The target is a TfoX N-terminal domain-containing protein from Anaerolineae.

Target sequence: MIHNDIVEDLEVVLRVALSQVAPDAVLMTKRMFGGAGFFVYGKIFAAWFRNDRLSLKLSEIDREYLLSLDDTAQSMMSAYIDVPTAWLTDPDALAPWLERSLAYSVKGK

Starting nanobody, numbered sequentially along the chain: QVQLVESGGALVQPGGSLRLSCAASGFTSPPKLVRWYRQAPGKEREWVAGMLTKSGRKSYEDSVKGRFTISRDDARNTVYLQMNSLKPEDTAVYYCNVFSERDYWGQGTQVTVSS

Here is the predicted structure of the unmutated complex.
Amino acid sequence: MIHNDIVEDLEVVLRVALSQVAPDAVLMTKRMFGGAGFFVYGKIFAAWFRNDRLSLKLSEIDREYLLSLDDTAQSMMSAYIDVPTAWLTDPDALAPWLERSLAYSVKGK
Amino acid sequence: QVQLVESGGALVQPGGSLRLSCAASGFTSPPKLVRWYRQAPGKEREWVAGMLTKSGRKSYEDSVKGRFTISRDDARNTVYLQMNSLKPEDTAVYYCNVFSERDYWGQGTQVTVSS
Repeated sequence: MIHNDIVEDLEVVLRVALSQVAPDAVLMTKRMFGGAGFFVYGKIFAAWFRNDRLSLKLSEIDREYLLSLDDTAQSMMSAYIDVPTAWLTDPDALAPWLERSLAYSVKGK
Repeated sequence: QVQLVESGGALVQPGGSLRLSCAASGFTSPPKLVRWYRQAPGKEREWVAGMLTKSGRKSYEDSVKGRFTISRDDARNTVYLQMNSLKPEDTAVYYCNVFSERDYWGQGTQVTVSS
């Protein structure tokens, strides 16, 4: 199976979703984990682990709920859950979960 | 200035087909994500389909999977929605959205599925 680098696709959907929930945030991407980490305000909130998925960093309660939905999975890192693949072209579905991720990632500091 | 011009909405019988078009012009940054939305009378606007322009990745709302196909003609800068096996519940105003450096919306085209 050929694994394409999807970081640019992920940056597009993340920027659209961020414009809805954190319009002043500037998305920064760093190559890490053998893939990529996504940051706002110096805090990682999402990652790509060299698959065809976007993973969100979430609280335990939010991870449990997201895992109950179709087309989700526990990521290789315990704090991260792979979101449904449909959300990669549906930032409206992604946006409320991005808001939860930011609240956890920024407030948990 | 950016313009999105939708066309192709019509009155059709159940089981029929329509092809919607969204002609895009005036972009200073290239389109990156194209989407179709619809709004039925008395309901919130809902996402129907999306496509990332670089990879060509597509996704669909569950109720339209297998019936609707989003596509794009890069040379004409036009987004399409092919709608097959139309049902009365597909009746809505259909909107094109294109993201480049920000979101741009069309004015919508009415699709009515009725016997």

All structures and changes in binding described here are computed predictions, not measurements.

Problem: What happens when the binder's CDR2 takes S55T and K58I together?

Solution: The variant comes out far behind the starting design in the prediction. Originally, S55 hydrogen-bonds to target D9, while K58 only grazes target T89. Threonine keeps the hydroxyl and isoleucine removes a charge, but the variant cannot be placed reliably on the target, and neither mutation can be singled out.

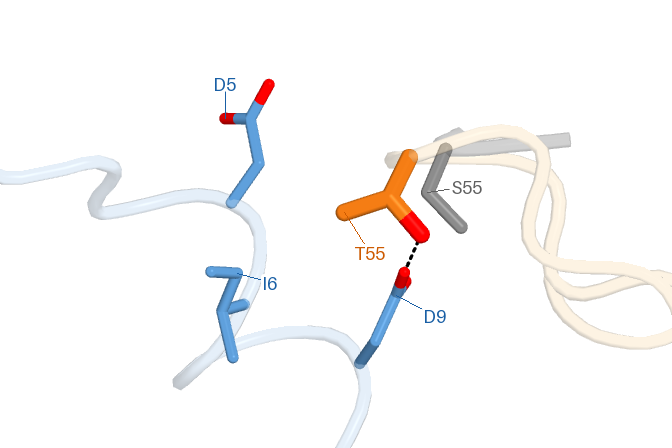
S55T near target D5, I6 and D9, with the old side chain gray, the new one orange and target residues blue. The close-ups each come from a single predicted structure, whose polar contacts are dashed; the discussion ignores those that don't recur across predictions.

Problem: How does the binder fare with L33I in CDR1?

Solution: This mutation is predicted to destabilize the complex greatly. L33 rests against target T89 and P91, whereas the model finds no dependable binding position with isoleucine. The two side chains are equally large, but isoleucine branches nearer the backbone, so shape may matter here as well as hydrophobicity.

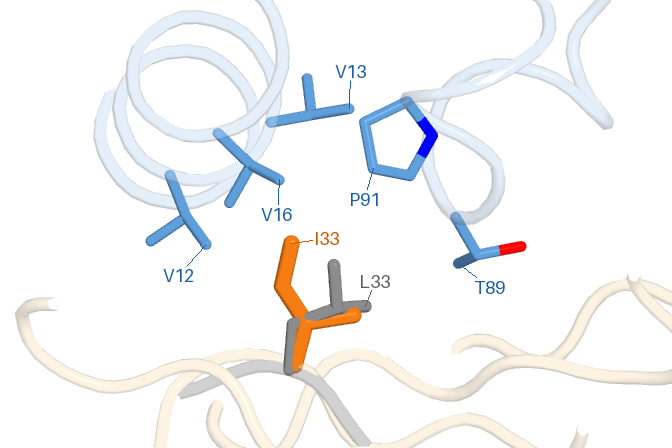
L33I laid onto the earlier design's pose, near target V12, T89 and P91.

Problem: What does S59L do in the binder's CDR2?

Solution: It puts the variant far behind in the prediction. S59 sits against target A86 and hydrogen-bonds to target T89. Leucine cannot make that side-chain bond and needs more room, either of which could explain why the modelled complex becomes uncertain.

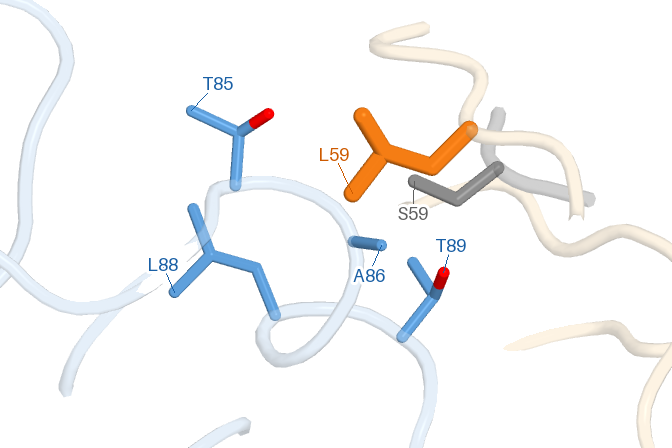
S59L near target T85, A86, L88 and T89.

Problem: What if the binder's CDR2 carries T53I and S55T?

Solution: A large destabilization is predicted. T53 has no consistent contact with the target, and S55 supplies the hydrogen bond to target D9. With both replaced, no trustworthy arrangement emerges. This variant shares S55T with the first, but each has a second mutation, so the cause stays open.

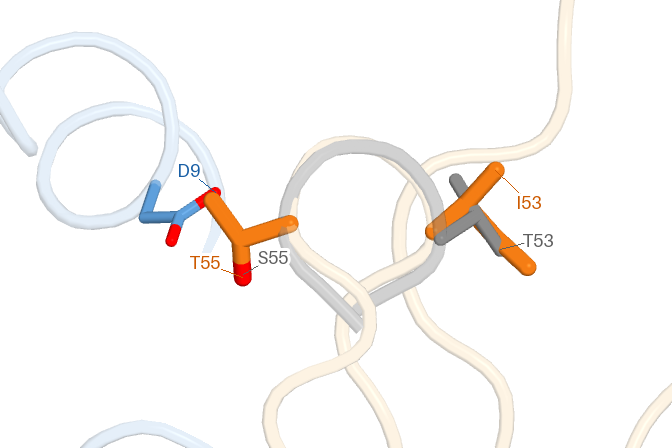
S55T and T53I laid onto the earlier design's pose, near target D9.

Problem: How does K32V in the binder's CDR1 compare with the current lead?

Solution: The two come out about level in the prediction. K32 touches target V12 but holds a positive charge near target R15. Valine keeps the contact and removes the like charge. Elsewhere, binder R57 gains a salt bridge to target D9 and a contact with T89, while binder K54 trades packing against target E8 for N4. These shifts bring no clear net benefit, and the starting design stays the lead.

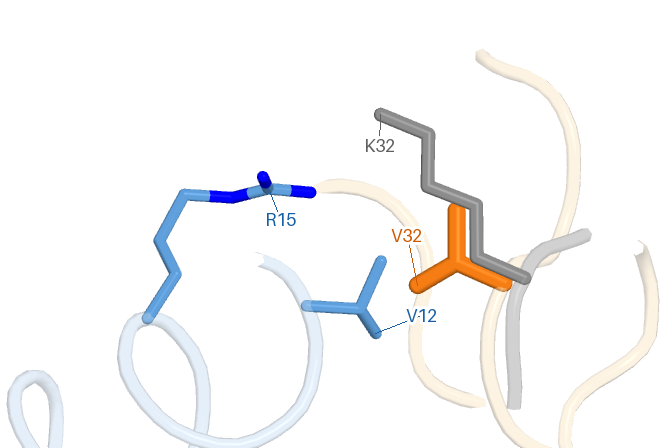
K32V near target V12 and R15.

Problem: What follows from G50S in the binder's CDR2?

Solution: The variant falls behind in the prediction. G50 only brushes target T89, yet with serine the binder's placement is unreliable. Glycine has no side chain and allows unusual backbone angles, so even a small addition may crowd this spot or strain the binder.

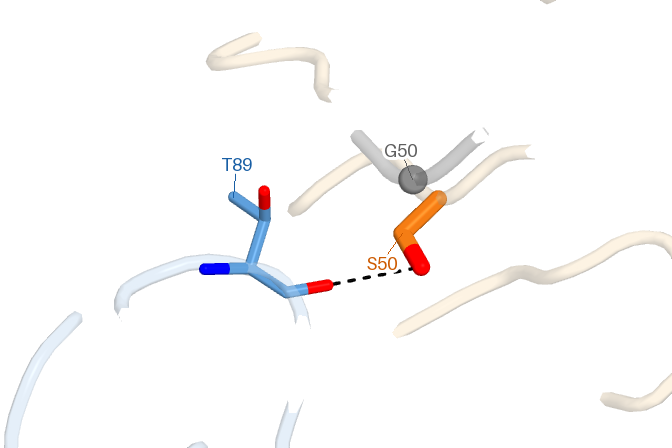
G50S near target T89.

Problem: How does the binder respond to V34I in CDR1 with S55T in CDR2?

Solution: The pair is predicted to destabilize the complex strongly. V34 makes no lasting target contact, while S55 bonds to target D9, and the variant yields no credible docked structure. Every variant with S55T so far has lost ground, which suggests a poor fit in this version of the binder, though the mutation has not been tested alone.

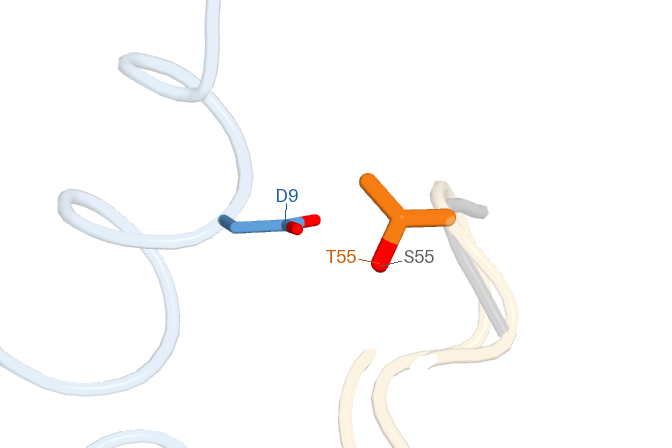
S55T laid onto the earlier design's pose, near target D9.

Problem: What comes of combining the binder mutations K58I in CDR2 and F99Y in CDR3?

Solution: This variant comes out far ahead in the prediction and becomes the current lead. I58, like the lysine before it, only skims target T89. F99 lay against target V16, and Y99 reaches both V12 and V16, while binder R57 gains contact with target T89. Wider coverage of the hydrophobic valines by the aromatic ring is a plausible explanation, but the gain belongs to the pair.

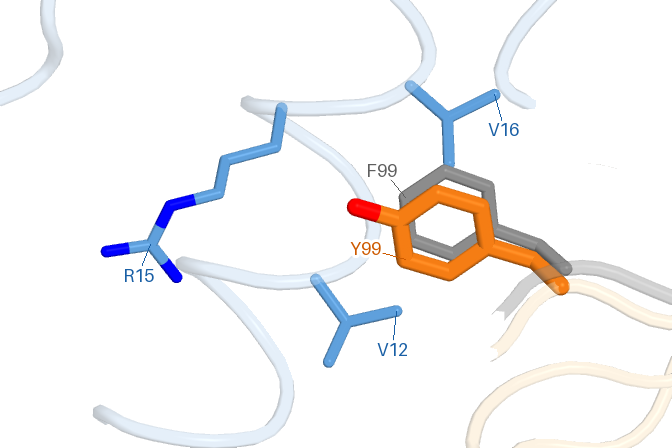
F99Y near target V12, R15 and V16.

Problem: What is the effect of Y99M in the binder's CDR3?

Solution: The variant lands far behind the current lead in the prediction. Y99 covers target V12 and V16, whereas methionine leaves the binder without a well-defined position. Methionine is hydrophobic but narrow and flexible, so this helical surface may prefer a broad, rigid ring.

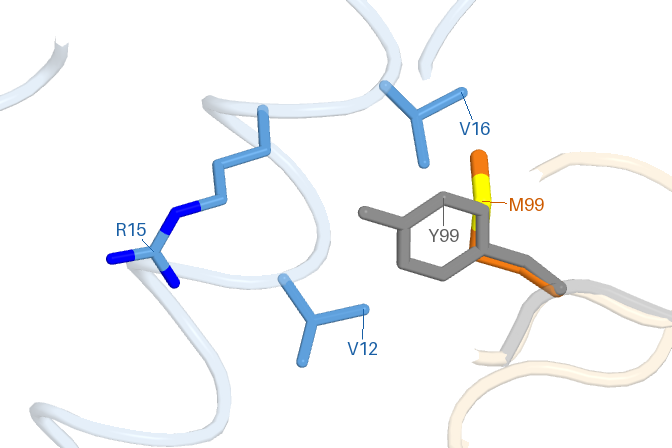
Y99M laid onto the earlier design's pose, near target V12, R15 and V16.

Problem: How does G50N in the binder's CDR2 turn out?

Solution: It is predicted to destabilize the complex severely. Glycine's slight contact with target T89 gives way to a complex that cannot be modelled with confidence. Both serine and asparagine now lose to glycine, consistent with a position that has little space or needs glycine's backbone freedom.

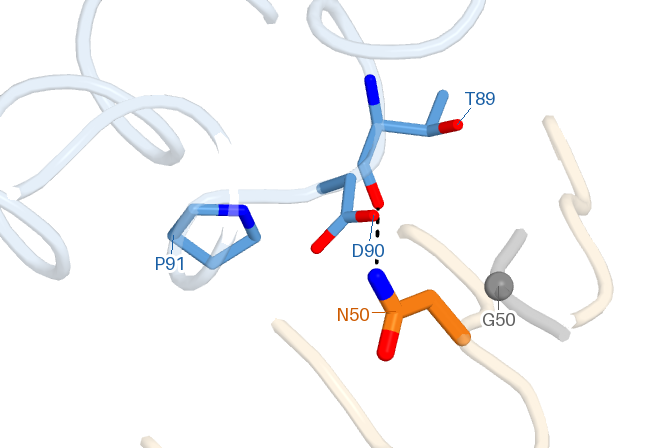
G50N near target T89, D90 and P91.

Problem: What does the binder gain or lose with R57I in CDR2?

Solution: The mutation is predicted to stabilize the complex, and this variant takes over as the current lead. R57 touched target L88 and T89, while I57 keeps only L88, a suitable hydrophobic partner. Binder W47 now meets target A86, and binder K54 touches target D5 and hydrogen-bonds through its backbone to D9. Meanwhile, binder L33 leaves target P91, and binder Y37 loses its hydrogen bond to target D92. The benefit may come from this resettling as much as from isoleucine's own contact.

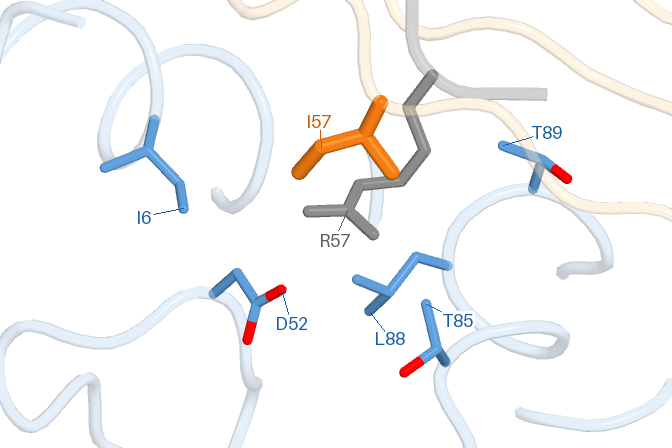
R57I near target I6, T85, L88 and T89.

Problem: Where do S59A in CDR2 and Y99W in CDR3 leave the binder?

Solution: They leave it behind the current lead in the prediction. S59 hydrogen-bonds to target T89 and the backbone of target A86. Alanine still touches A86 but makes neither bond. W99 covers target V12 and V16 just as tyrosine does. The missing hydroxyl at 59 is the more visible loss, although the larger ring at 99 could also contribute.

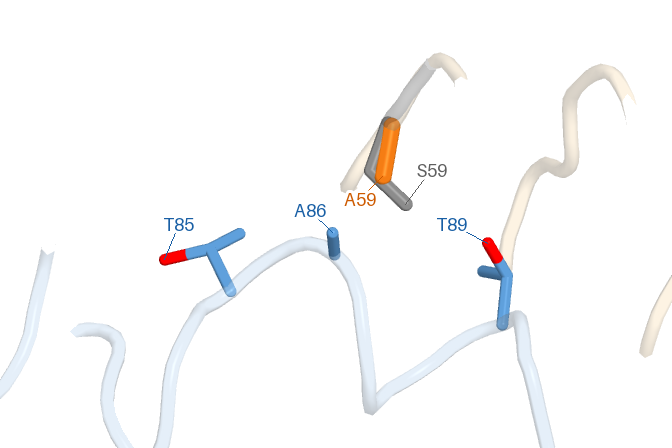
S59A near target T85, A86 and T89.

Problem: What happens with L52V and S55Q in the binder's CDR2?

Solution: The prediction places this variant far behind. In the current lead, L52 nestles among target D9, V12, L88 and T89. S55 touches target D5 and I6 and bonds to D9 through both backbone and side chain. The variant has no reliable binding geometry. Valine may be too short to fill leucine's place, or glutamine too long for serine's, but the effects cannot be separated.

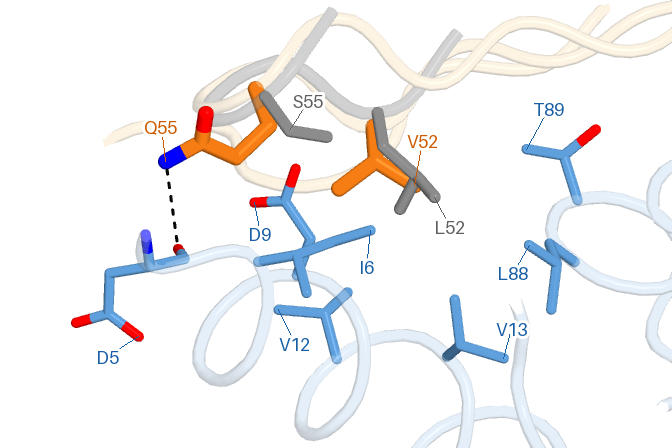
S55Q and L52V near target D5, I6, D9, V12, L88 and T89.

Problem: How do S55G and S59E in the binder's CDR2 perform together?

Solution: They are predicted to destabilize the complex by a wide margin. G55 keeps the backbone bond to target D9 but loses the side-chain bond and the contacts with D5 and I6. E59 touches target T85 and A86 without serine's hydrogen bonds, and binder L52 slips off target L88. Binder G56 adds a backbone bond to D9, and binder I57 also touches D9. Those additions apparently cannot replace what the two serines provided.

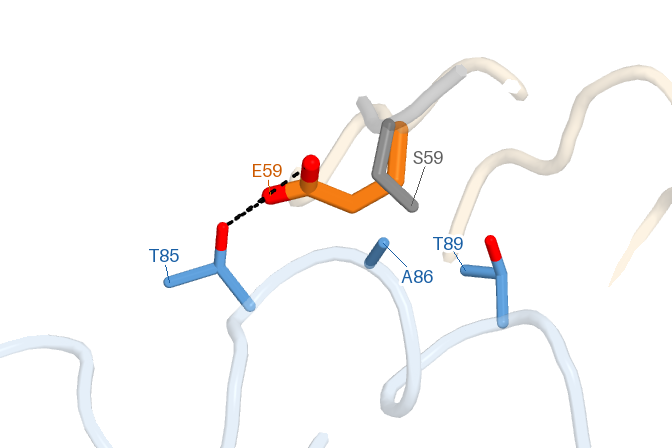
S59E near target T85, A86 and T89.

Problem: What results from K54Q and I57L in the binder's CDR2?

Solution: The variant trails far behind in the prediction. K54 touches target D5, forms a salt bridge with E8 and makes a backbone bond to D9, whereas Q54 merely rests against D9. L57 retains the contact with target L88. Binder S55 also loses target D5 and I6, and binder S59 touches T89 without bonding to it. Removing a positive charge beside this acidic helix is a likely cost, though I57L may share responsibility.

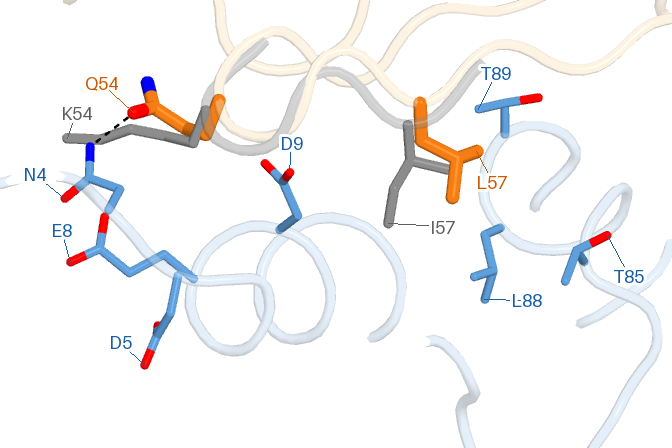
K54Q and I57L near target D5, E8, D9, L88 and T89.

Problem: How do V34I in CDR1 and S55T in CDR2 fare on the binder as it now stands?

Solution: The pair comes out ahead in the prediction and is carried forward. T55 keeps serine's contacts with target D5 and I6 and its bonds to D9, and also fits closely against D9. I34, like valine, has no persistent target contact. Binder L33 regains target P91 and binder K54 settles against D9, while binder I57 leaves target L88. Neither mutation is isolated. The same pair fell far behind before R57I, K58I and F99Y were present, so its predicted value depends on the rest of the binder.

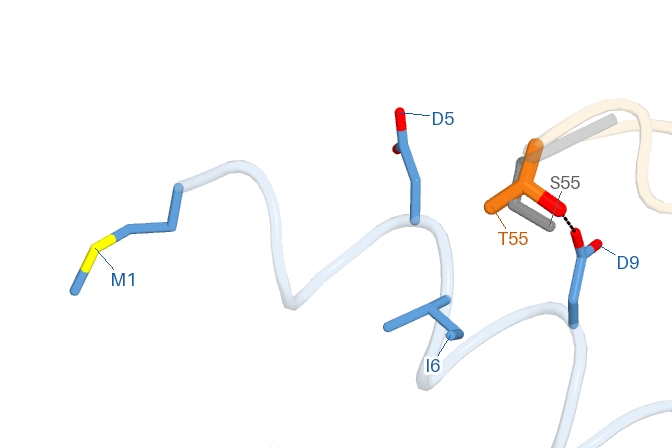
S55T near target D5, I6 and D9.

The best design overall carries V34I, S55T, R57I, K58I and F99Y. It comes out far ahead of the start in the prediction, with a confidently modelled interface.

Final sequence: QVQLVESGGALVQPGGSLRLSCAASGFTSPPKLIRWYRQAPGKEREWVAGMLTKTGIISYEDSVKGRFTISRDDARNTVYLQMNSLKPEDTAVYYCNVYSERDYWGQGTQVTVSS

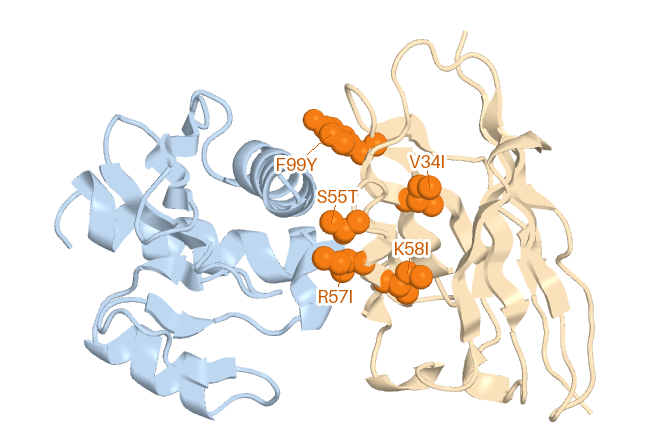
The whole final complex, with the target pale blue, the binder pale orange and side chains that differ from the start as orange spheres.

Along the target's acidic helix at D5, E8 and D9, the predictions favor a positive lysine at binder position 54 and a small hydroxyl side chain at 55, with threonine succeeding only in the later background. Over target V12 and V16, they favor an aromatic ring at binder 99, tyrosine in the best design. Binder 32 accepts lysine or valine about equally.

Around target A86, L88, T89 and P91, the predictions favor keeping the binder's leucines at 33 and 52, its hydrogen-bonding serine at 59 and its glycine at 50. Binder W47 and R35 also touch this region, though neither is varied. At binder 57, hydrophobic isoleucine is preferred to arginine and ends up against target I6.

The binder changes to avoid, by these predictions, are isoleucine at 33, serine or asparagine at 50, leucine at 59 and methionine at 99. Variants that remove the charge at 54, shorten 52 or give up the hydroxyl at 55 also fall behind, although each carries a second mutation.